# Shaping a minibinder to the active-site surface of DsbA

The surface around the active site of DsbA, the enzyme that introduces disulfide bonds into periplasmic proteins of Pseudomonas aeruginosa, poses a problem of mixed chemistry. Aromatic and aliphatic side chains lie among histidines and lysines, many of them on loops. A binder has to cover the greasy parts without stripping water from polar groups that it then leaves unpaired.

The target sequence is: DDYTAGKEYVELSSPVPVSQPGKIEVVELFWYGCPHCYAFEPTIVPWSEKLPADVHFVRLPALFGGIWNVHGQMFLTLESMGVEHDVHNAVFEAIHKEHKKLATPEEMADFLAGKGVDKEKFLSTYNSFAIKGQMEKAKKLAMAYQVTGVPTMVVNGKYRFDIGSAGGPEETLKLADYLIEKERAAAKK

The starting minibinder, 67 residues long, is: QSAVDDFLFQLSLFENAAEARAFVLGGPFVEPRGEAERIYRVAREFVREKEPDDLKEMLERLRKRLQ

Predicted structure:
């Protein structure tokens, strides 16, 4: 467990404030359409479910244009409605196993209605000013994290890494655990 | 074949050939084994050769290479 800044992870020069003061924040930047993100799910989901109460796990859509933004808007809409966790796997599988592009809000709404998400509510939320604001916030966060690919992990707005730099999916989460503990120890000082 | 179809579908989600090539060359991989290992290896060789101009054309040519 000997980690070196600039090797397994990058320390951001300008720390980004976390969303819940008092908790250590772990962000996964992702895209529903990314096969690497989909392949990471069996590893990161169980890990995220076992995190202690002082850690806040957050997903953030990477908004690199085009279909990334369309899918990211779907994610933020589902989060705003409080149902993303219920359909999270179904959306990934629709894309990667069923080959549904989910490229328009109507296509999304039709699919999600089959998973119990109210179609009219989904569409109205998707098109709301609130979601447009969340899209802009997500773009600014990804720029502040200096993210260029997915999946990318950010701990406490300070440390950025990915599966490549960490050496594999399990190694990525071991590194996340190390950085969480580093931040926990620093907070006690 | 089914793995090839999955891979080509995933590339079809990108807006253009340049983004699809960047994904093939630069994205982190989660344990490409068996057929996935062959697919990524062939795809990486393919994108390094000549630059296909159009995403649809790129995918059609890549499919032939993977068959």
């Amino acid at each position: 467990d000997d980690y070196t800044a600039g090797k397994e992870y990058v320390e951001l020069s300008s720390p980004v404030p976390v969303s819940q003061p008092g908790k250590i924040e772990v962000v996964e930047l992702f895209w529903y359409g990314c096969p690497h993100c989909y392949a990471f799910e069996p590893t990161i989901v169980p890990w995220s479910e076992k995190l202690p109460a002082d850690v806040h796990f957050v997903r953030l859509p990477a908004l690199f244009g085009g279909i990334w933004n369309v899918h990211g808007q779907m994610f933020l809409t589902l989060e705003s409605m409080g149902v993303e966790h219920d359909v999270h796997n179904a959306v990934f599988e629709a894309i990667h196993k069923e080959h549904k592009k989910l490229a328009t809000p109507e296509e999304m709404a039709d699919f999600l209605a089959g998973k119990g998400v109210d179609k009219e509510k989904f569409l109205s939320t998707y098109n709301s000013f609130a979601i447009k604001g969340q899209m802009e916030k997500a773009k600014k966060l990804a720029m502040a994290y200096q993210v260029t690919g997915v999946p990318t992990m950010v701990v406490n707005g300070k440390y950025r890494f990915d599966i490549g730099s960490a050496g594999g999916p399990e190694e990525t989460l071991k590194l996340a655990d190390y950085l969480i503990e580093k931040e926990r120890a620093a907070a006690k000082k | 074949q089914s793995a090839v179809d999955d891979f080509l579908f995933q590339l079809s989600l990108f807006e253009n050939a340049a983004e699809a090539r960047a994904f093939v060359l630069g994205g982190p991989f989660v344990e490409p084994r068996g057929e996935a290992e062959r697919i990524y290896r062939v795809a990486r060789e393919f994108v390094r050769e000549k630059e296909p101009d159009d995403l649809k054309e790129m995918l059609e040519r890549l499919r032939k290479r993977l068959q």

Structures and outcomes alike are computed, not measured, with each effect reflecting how well a modelled interface is rated.

At the start, the binder's first helix and the loop after it present Asp6, Phe9, Gln10, Leu13 and Phe14 to a patch that includes the target's Trp31, Pro35, Ile95, His99 and Lys101. Further along the binder, Phe23 and Phe29 meet the target's His36. Each candidate is made from, and compared with, the best design so far, called the parent sequence.

## 1. G27P

G27P, in the loop after the binder's second helix, is predicted to weaken binding. Gly27 only grazes the target's His36, yet with proline there the binder cannot be placed reliably. Glycine allows backbone angles that proline forbids, so the loop may need a shape it can no longer adopt. The edit is dropped.

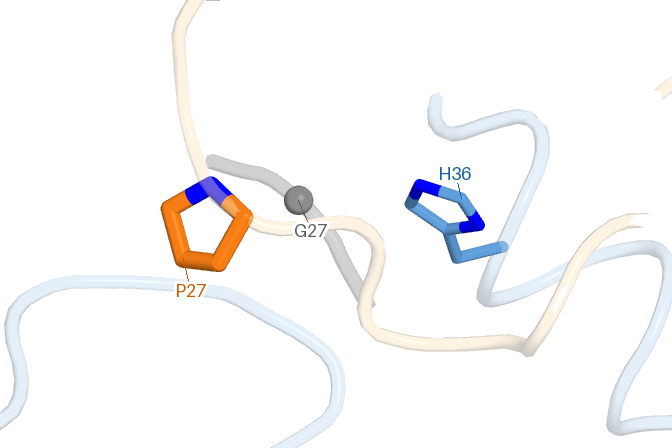
The G27P edit beside the target's His36, with the old residue in gray, the new one in orange and the target in blue. Throughout, dashed lines are the polar contacts of just the one model drawn; the text counts only contacts that most of the models share.

## 2. E15H

E15H, in the loop following the first helix, is expected to hurt. The binder's Glu15 makes only glancing contact with the target's Gly65, Gly66 and Ile67, and the histidine version has no dependable binding position. Losing a negative charge may matter, but such light contacts do not explain the result. Glu15 stays.

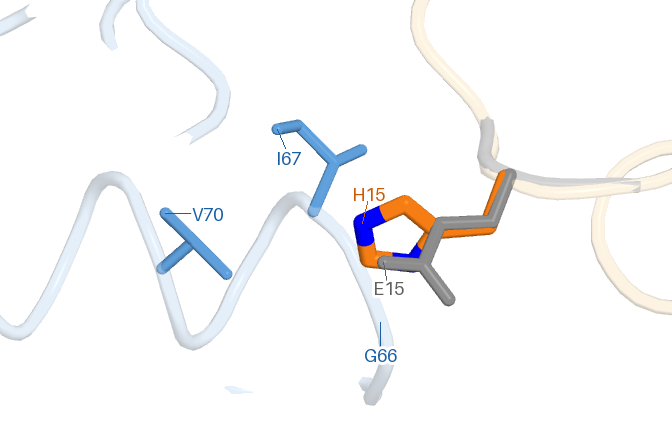
E15H with the target's Gly66, Ile67 and Val70, the old binder overlaid on the new pose.

## 3. F14L and F29L

Together, the loop edits F14L and F29L are predicted to weaken binding. In the parent sequence, Phe14 rests against the target's Trp31 and Phe29 against its His36; with the leucines, the arrangement of the complex becomes uncertain. Leucine is still hydrophobic, but it lacks the broad, flat face that suits an aromatic partner. Either edit could be responsible, and neither is kept.

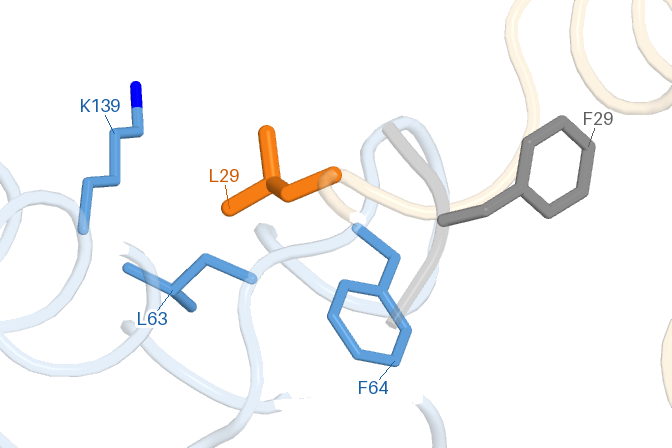
F29L with the target's Leu63, Phe64 and Lys139, the old binder overlaid on the new pose.

## 4. F14L and P28I

Pairing F14L with another loop edit, P28I, is expected to hurt. The binder gives up the ring that meets the target's Trp31, along with a backbone-stiffening proline at the fringe of the target's His36, and no clear binding mode emerges. Suspicion falls on F14L because it is shared with the previous candidate, although neither candidate tests it alone. The parent sequence stands.

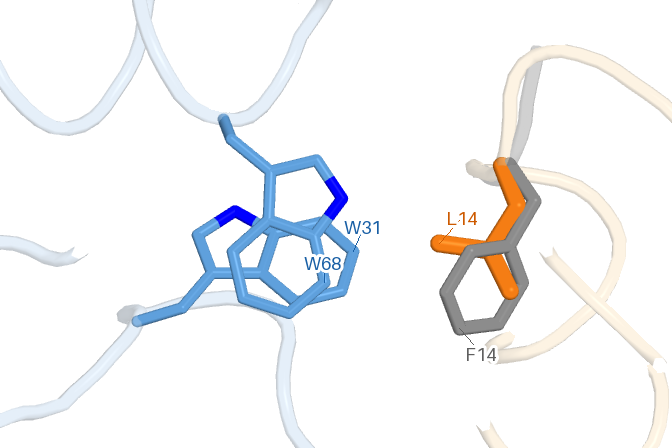
F14L shown with the target's Trp31 and Trp68.

## 5. V30S and Y40N

Weaker binding is predicted for V30S, in the loop after the second helix, combined with Y40N in the third helix. The binder's Val30 lies against the target's Pro169, while Tyr40 just reaches the target's His36. The edited binder has no trustworthy placement. Both edits replace nonpolar surface with smaller polar groups, which could cost interface packing or unsettle the binder's own fold. Both are discarded.

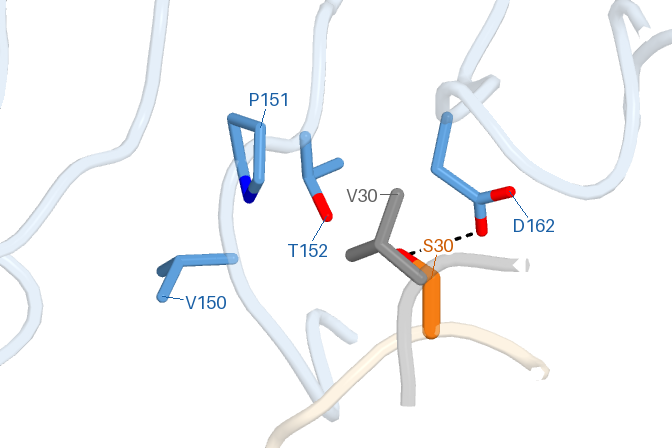
V30S with the target's Val150, Pro151, Thr152 and Asp162, the old binder overlaid on the new pose.

## 6. D5E

D5E, in the first helix, leaves predicted binding about the same. Either acid only brushes the target's His99, so an extra methylene with the same charge probably has little to act on. Elsewhere, the binder's Phe9 picks up the target's Lys100, and Phe29 moves from the target's His36 to its Gly149 and Val150, with no net benefit. Asp5 is retained.

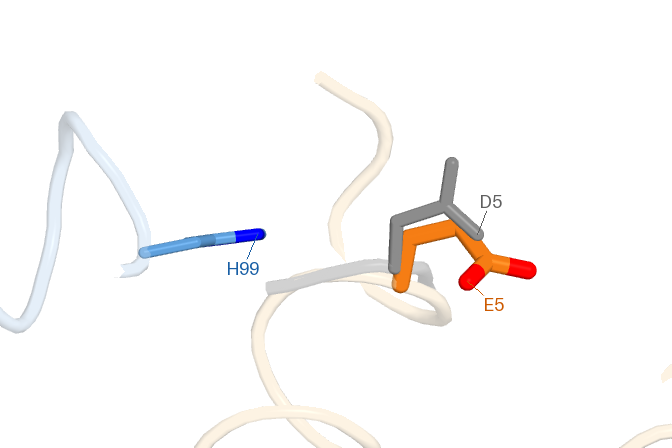
D5E beside the target's His99.

## 7. F23Y

F23Y, in the second helix, is predicted to strengthen binding. Phe23 lies against the target's Pro35 and His36, whereas Tyr23 meets its Trp68 as the binder shifts position. The binder's Phe14 gains the target's Ile67, while Leu13 leaves the target's Gly33 and Phe29 leaves its His36.

Tyrosine keeps the ring but adds a hydroxyl that is costly to bury unpaired. That may favor a different seating of the binder, with the benefit spread across the interface. This candidate becomes the parent sequence.

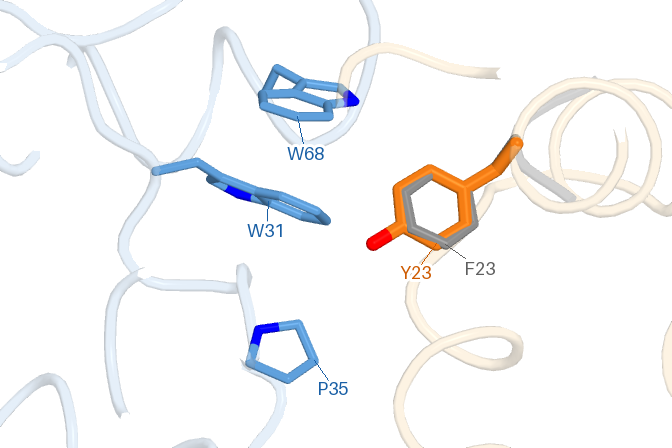
F23Y with the target's Trp31, Pro35 and Trp68, the old binder overlaid on the new pose.

## 8. K56E

The charge reversal K56E, in the fourth helix, is expected neither to help nor to hurt. Neither side chain makes lasting contact with the target. The binder's Pro28 gains the target's Gly149, Phe29 returns to the target's His36, and Tyr23 loses the target's Trp68. That this loss brings no net penalty suggests the Trp68 contact is not the whole explanation for F23Y. Lys56 stays.

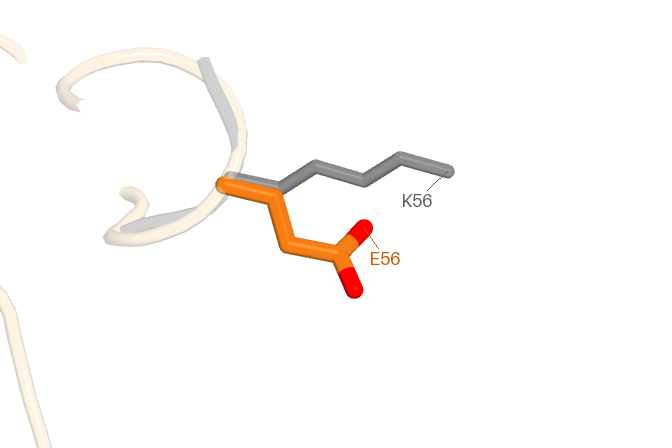
K56E, with no target residue near enough to be drawn.

## 9. V30Y and P32Y

V30Y and P32Y, both in the loop leading to the third helix, are predicted to weaken binding greatly. In the parent sequence, Val30 forms a backbone-to-backbone hydrogen bond with the target's Val150, and Pro32 skims the target's His36. With the tyrosines, the binder finds no convincing position. Tyrosine could make the same backbone bond in principle, so the likelier trouble is added bulk, the loss of proline's restraint, or both. The pair is dropped.

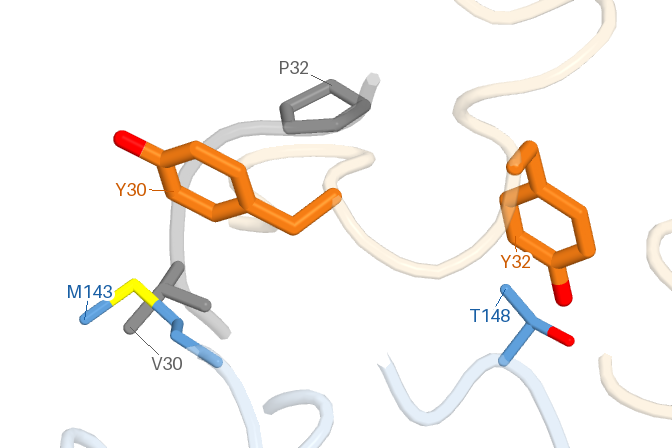
V30Y and P32Y with the target's Met143 and Thr148, the old binder overlaid on the new pose.

## 10. Q10M and R33K

Q10M in the first helix, together with R33K in the loop before the third, is expected to help. Gln10 sits against the target's Trp31 and Pro35 and hydrogen-bonds to the backbone of its Gly33. Met10 keeps the packing and gives up the bond. Arg33 has no settled partner, and Lys33 only brushes the target's Gly164. The binder's Asp6 and Val30 also gain contact with the target's Pro35 and Pro151, respectively.

A flexible, nonpolar methionine plausibly suits the tryptophan and proline rings better than an amide does, but the two edits cannot be credited separately. Both enter the parent sequence.

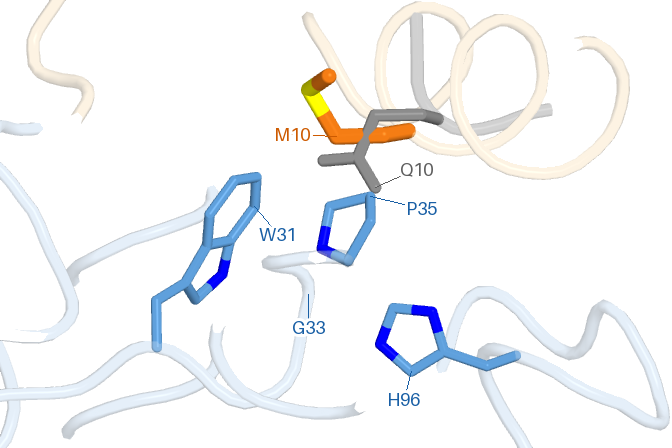
Q10M among the target's Trp31, Gly33, Pro35 and His96.

## 11. A36E

Stronger binding is predicted for A36E, in the third helix. The binder's Ala36 scarcely reaches the target's His36, whereas Glu36 forms a hydrogen bond with it. A carboxylate is a natural acceptor for an imidazole NH, and that pairing is the likeliest source of the gain.

Other contacts adjust as well. The binder's Asp6 trades the target's Pro35 for a hydrogen bond to its His99, Phe14 takes over from Met10 at the target's Trp31, Phe29 gains the target's Gly149, and Pro28 leaves its Phe64. The edit is carried forward.

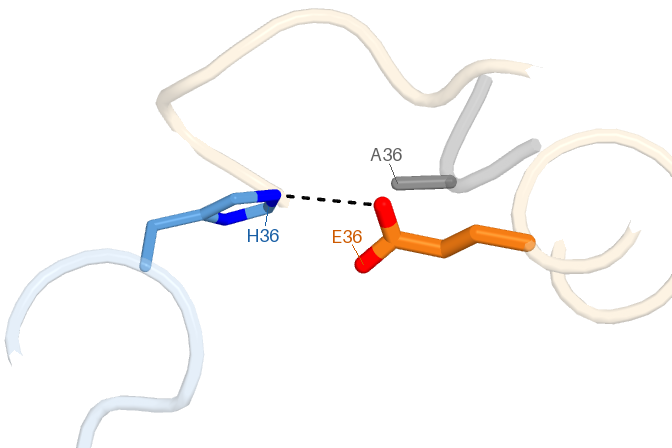
A36E beside the target's His36.

## 12. E36D

Shortening that acid with E36D is expected to hurt, though with some doubt. Asp36 still hydrogen-bonds to the target's His36, but the binder shifts. Its Asp6 loses the bond to the target's His99, and Phe9 comes away from the target's Lys100 and Lys101. In exchange, Asp6, Met10 and Leu13 meet the target's Pro35, Trp31 and Gly33, respectively. The shorter side chain may keep its bond only by drawing the first helix out of place. Glu36 is retained.

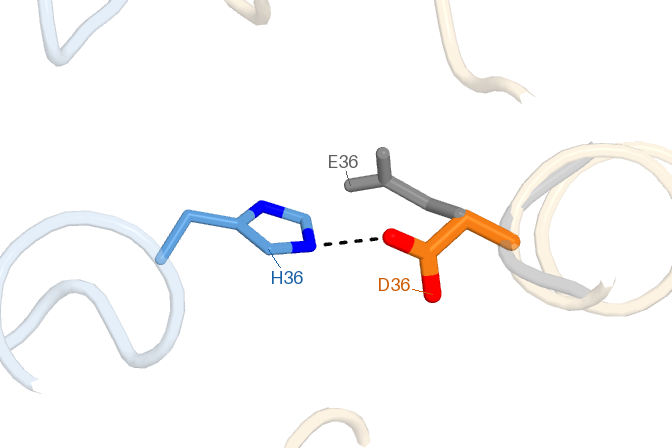
E36D with the target's His36, the old binder overlaid on the new pose.

## 13. L13W

L13W, in the first helix, is predicted to weaken binding severely. The binder's Leu13 nestles among the target's Trp31, Ile67 and Lys101, and with tryptophan there the complex has no well-defined arrangement. The large, rigid indole probably does not fit a space that suits leucine. The parent sequence is unchanged.

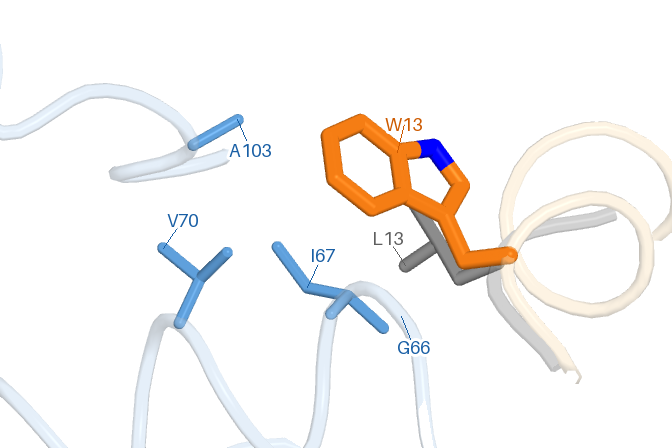
L13W with the target's Gly66, Ile67, Val70 and Ala103, the old binder overlaid on the new pose.

## 14. D6E and E36D

Combining D6E in the first helix with E36D in the third is expected to hurt. Glu6 lies against the target's Pro35 and lacks the hydrogen bond that Asp6 makes to its His99, while Asp36 keeps the bond to the target's His36. The binder shifts: Phe9 loses the target's Lys100 and Lys101, and Phe29 its Gly149, while Met10, Leu13 and Pro28 gain the target's Trp31, Gly33 and Phe64, respectively.

Much of this also happens with E36D alone, so D6E cannot be singled out, but lengthening one acid does not make up for shortening the other. Neither edit is kept.

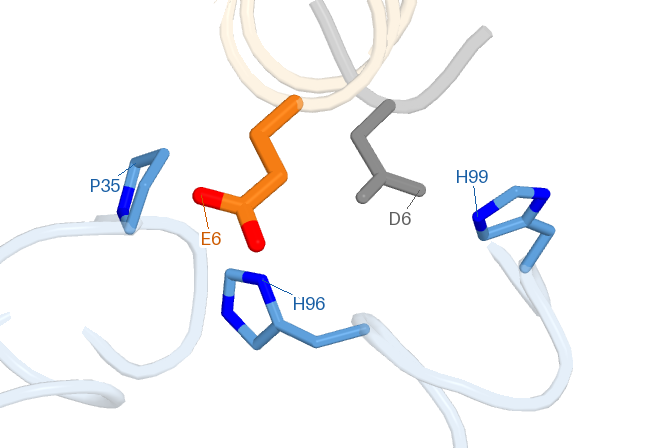
D6E with the target's Pro35, His96 and His99.

## 15. L13M

With L13M, in the first helix, predicted binding is essentially unchanged. Met13 keeps the target's Trp31 and Lys101 and exchanges its Ile67 for Ile95. The binder's Gln1 gains hydrogen bonds to the target's His99 and Lys97 backbone, while Phe29 loses the target's Val150 and Asp162. Being flexible and close to leucine in size, methionine presumably fits where tryptophan does not. Leu13 stays.

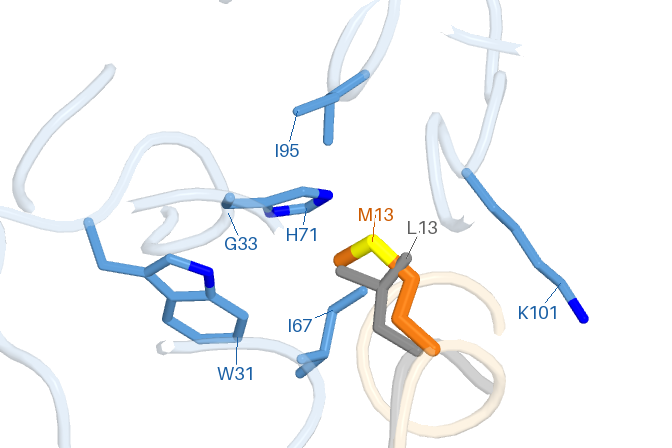
L13M among the target's Trp31, Gly33, Ile67, His71, Ile95 and Lys101.

## The resulting design

The best design is candidate 11, which carries Q10M, F23Y, R33K and A36E. It is predicted to bind far better than the starting design, and its modelled interface is moderately confident.

Its sequence is: QSAVDDFLFMLSLFENAAEARAYVLGGPFVEPKGEEERIYRVAREFVREKEPDDLKEMLERLRKRLQ

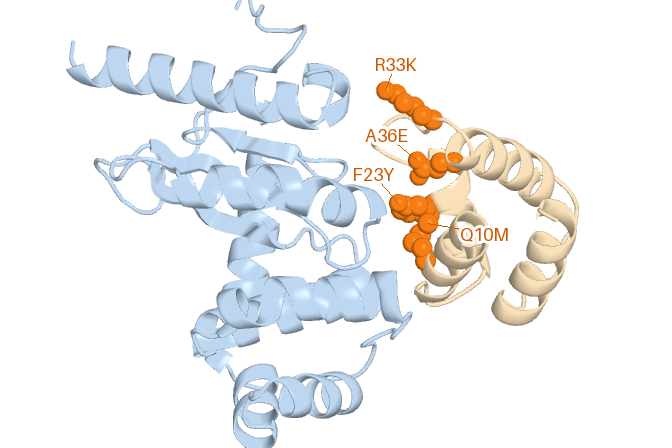
The whole final complex, with the target in pale blue, the binder in pale orange and the side chains that differ from the start as orange spheres.

## What DsbA wants from a binder

The predictions favor a hydrophobic face along the binder's first helix and the loop beyond it. Phe9 lies against the target's Ile95, His99, Lys100 and Lys101, Met10 covers its Pro35, and Leu13 and Phe14 share its Trp31 and Ile67. Position 13 suits a medium-sized nonpolar side chain, either leucine or methionine. Hydrogen bonds flank this face, from the binder's Asp6 to the target's His99 and from the Ser12 backbone to the target's Lys101.

The clearest single-edit preferences are tyrosine at binder position 23, near the target's Trp68, and glutamate at position 36, paired with the target's His36. Between them, the binder's Pro28, Phe29 and Val30 spread nonpolar surface over the target's His36, Gly149, Val150, Asp162 and Ile163.

The predictions disfavor tryptophan at binder position 13, histidine at 15, proline at 27 and probably the shorter aspartate at 36. On the evidence of paired edits only, they also argue against trimming Phe14 or Phe29 to leucine, putting a small polar residue at 30, or loading positions 30 and 32 with bulky rings.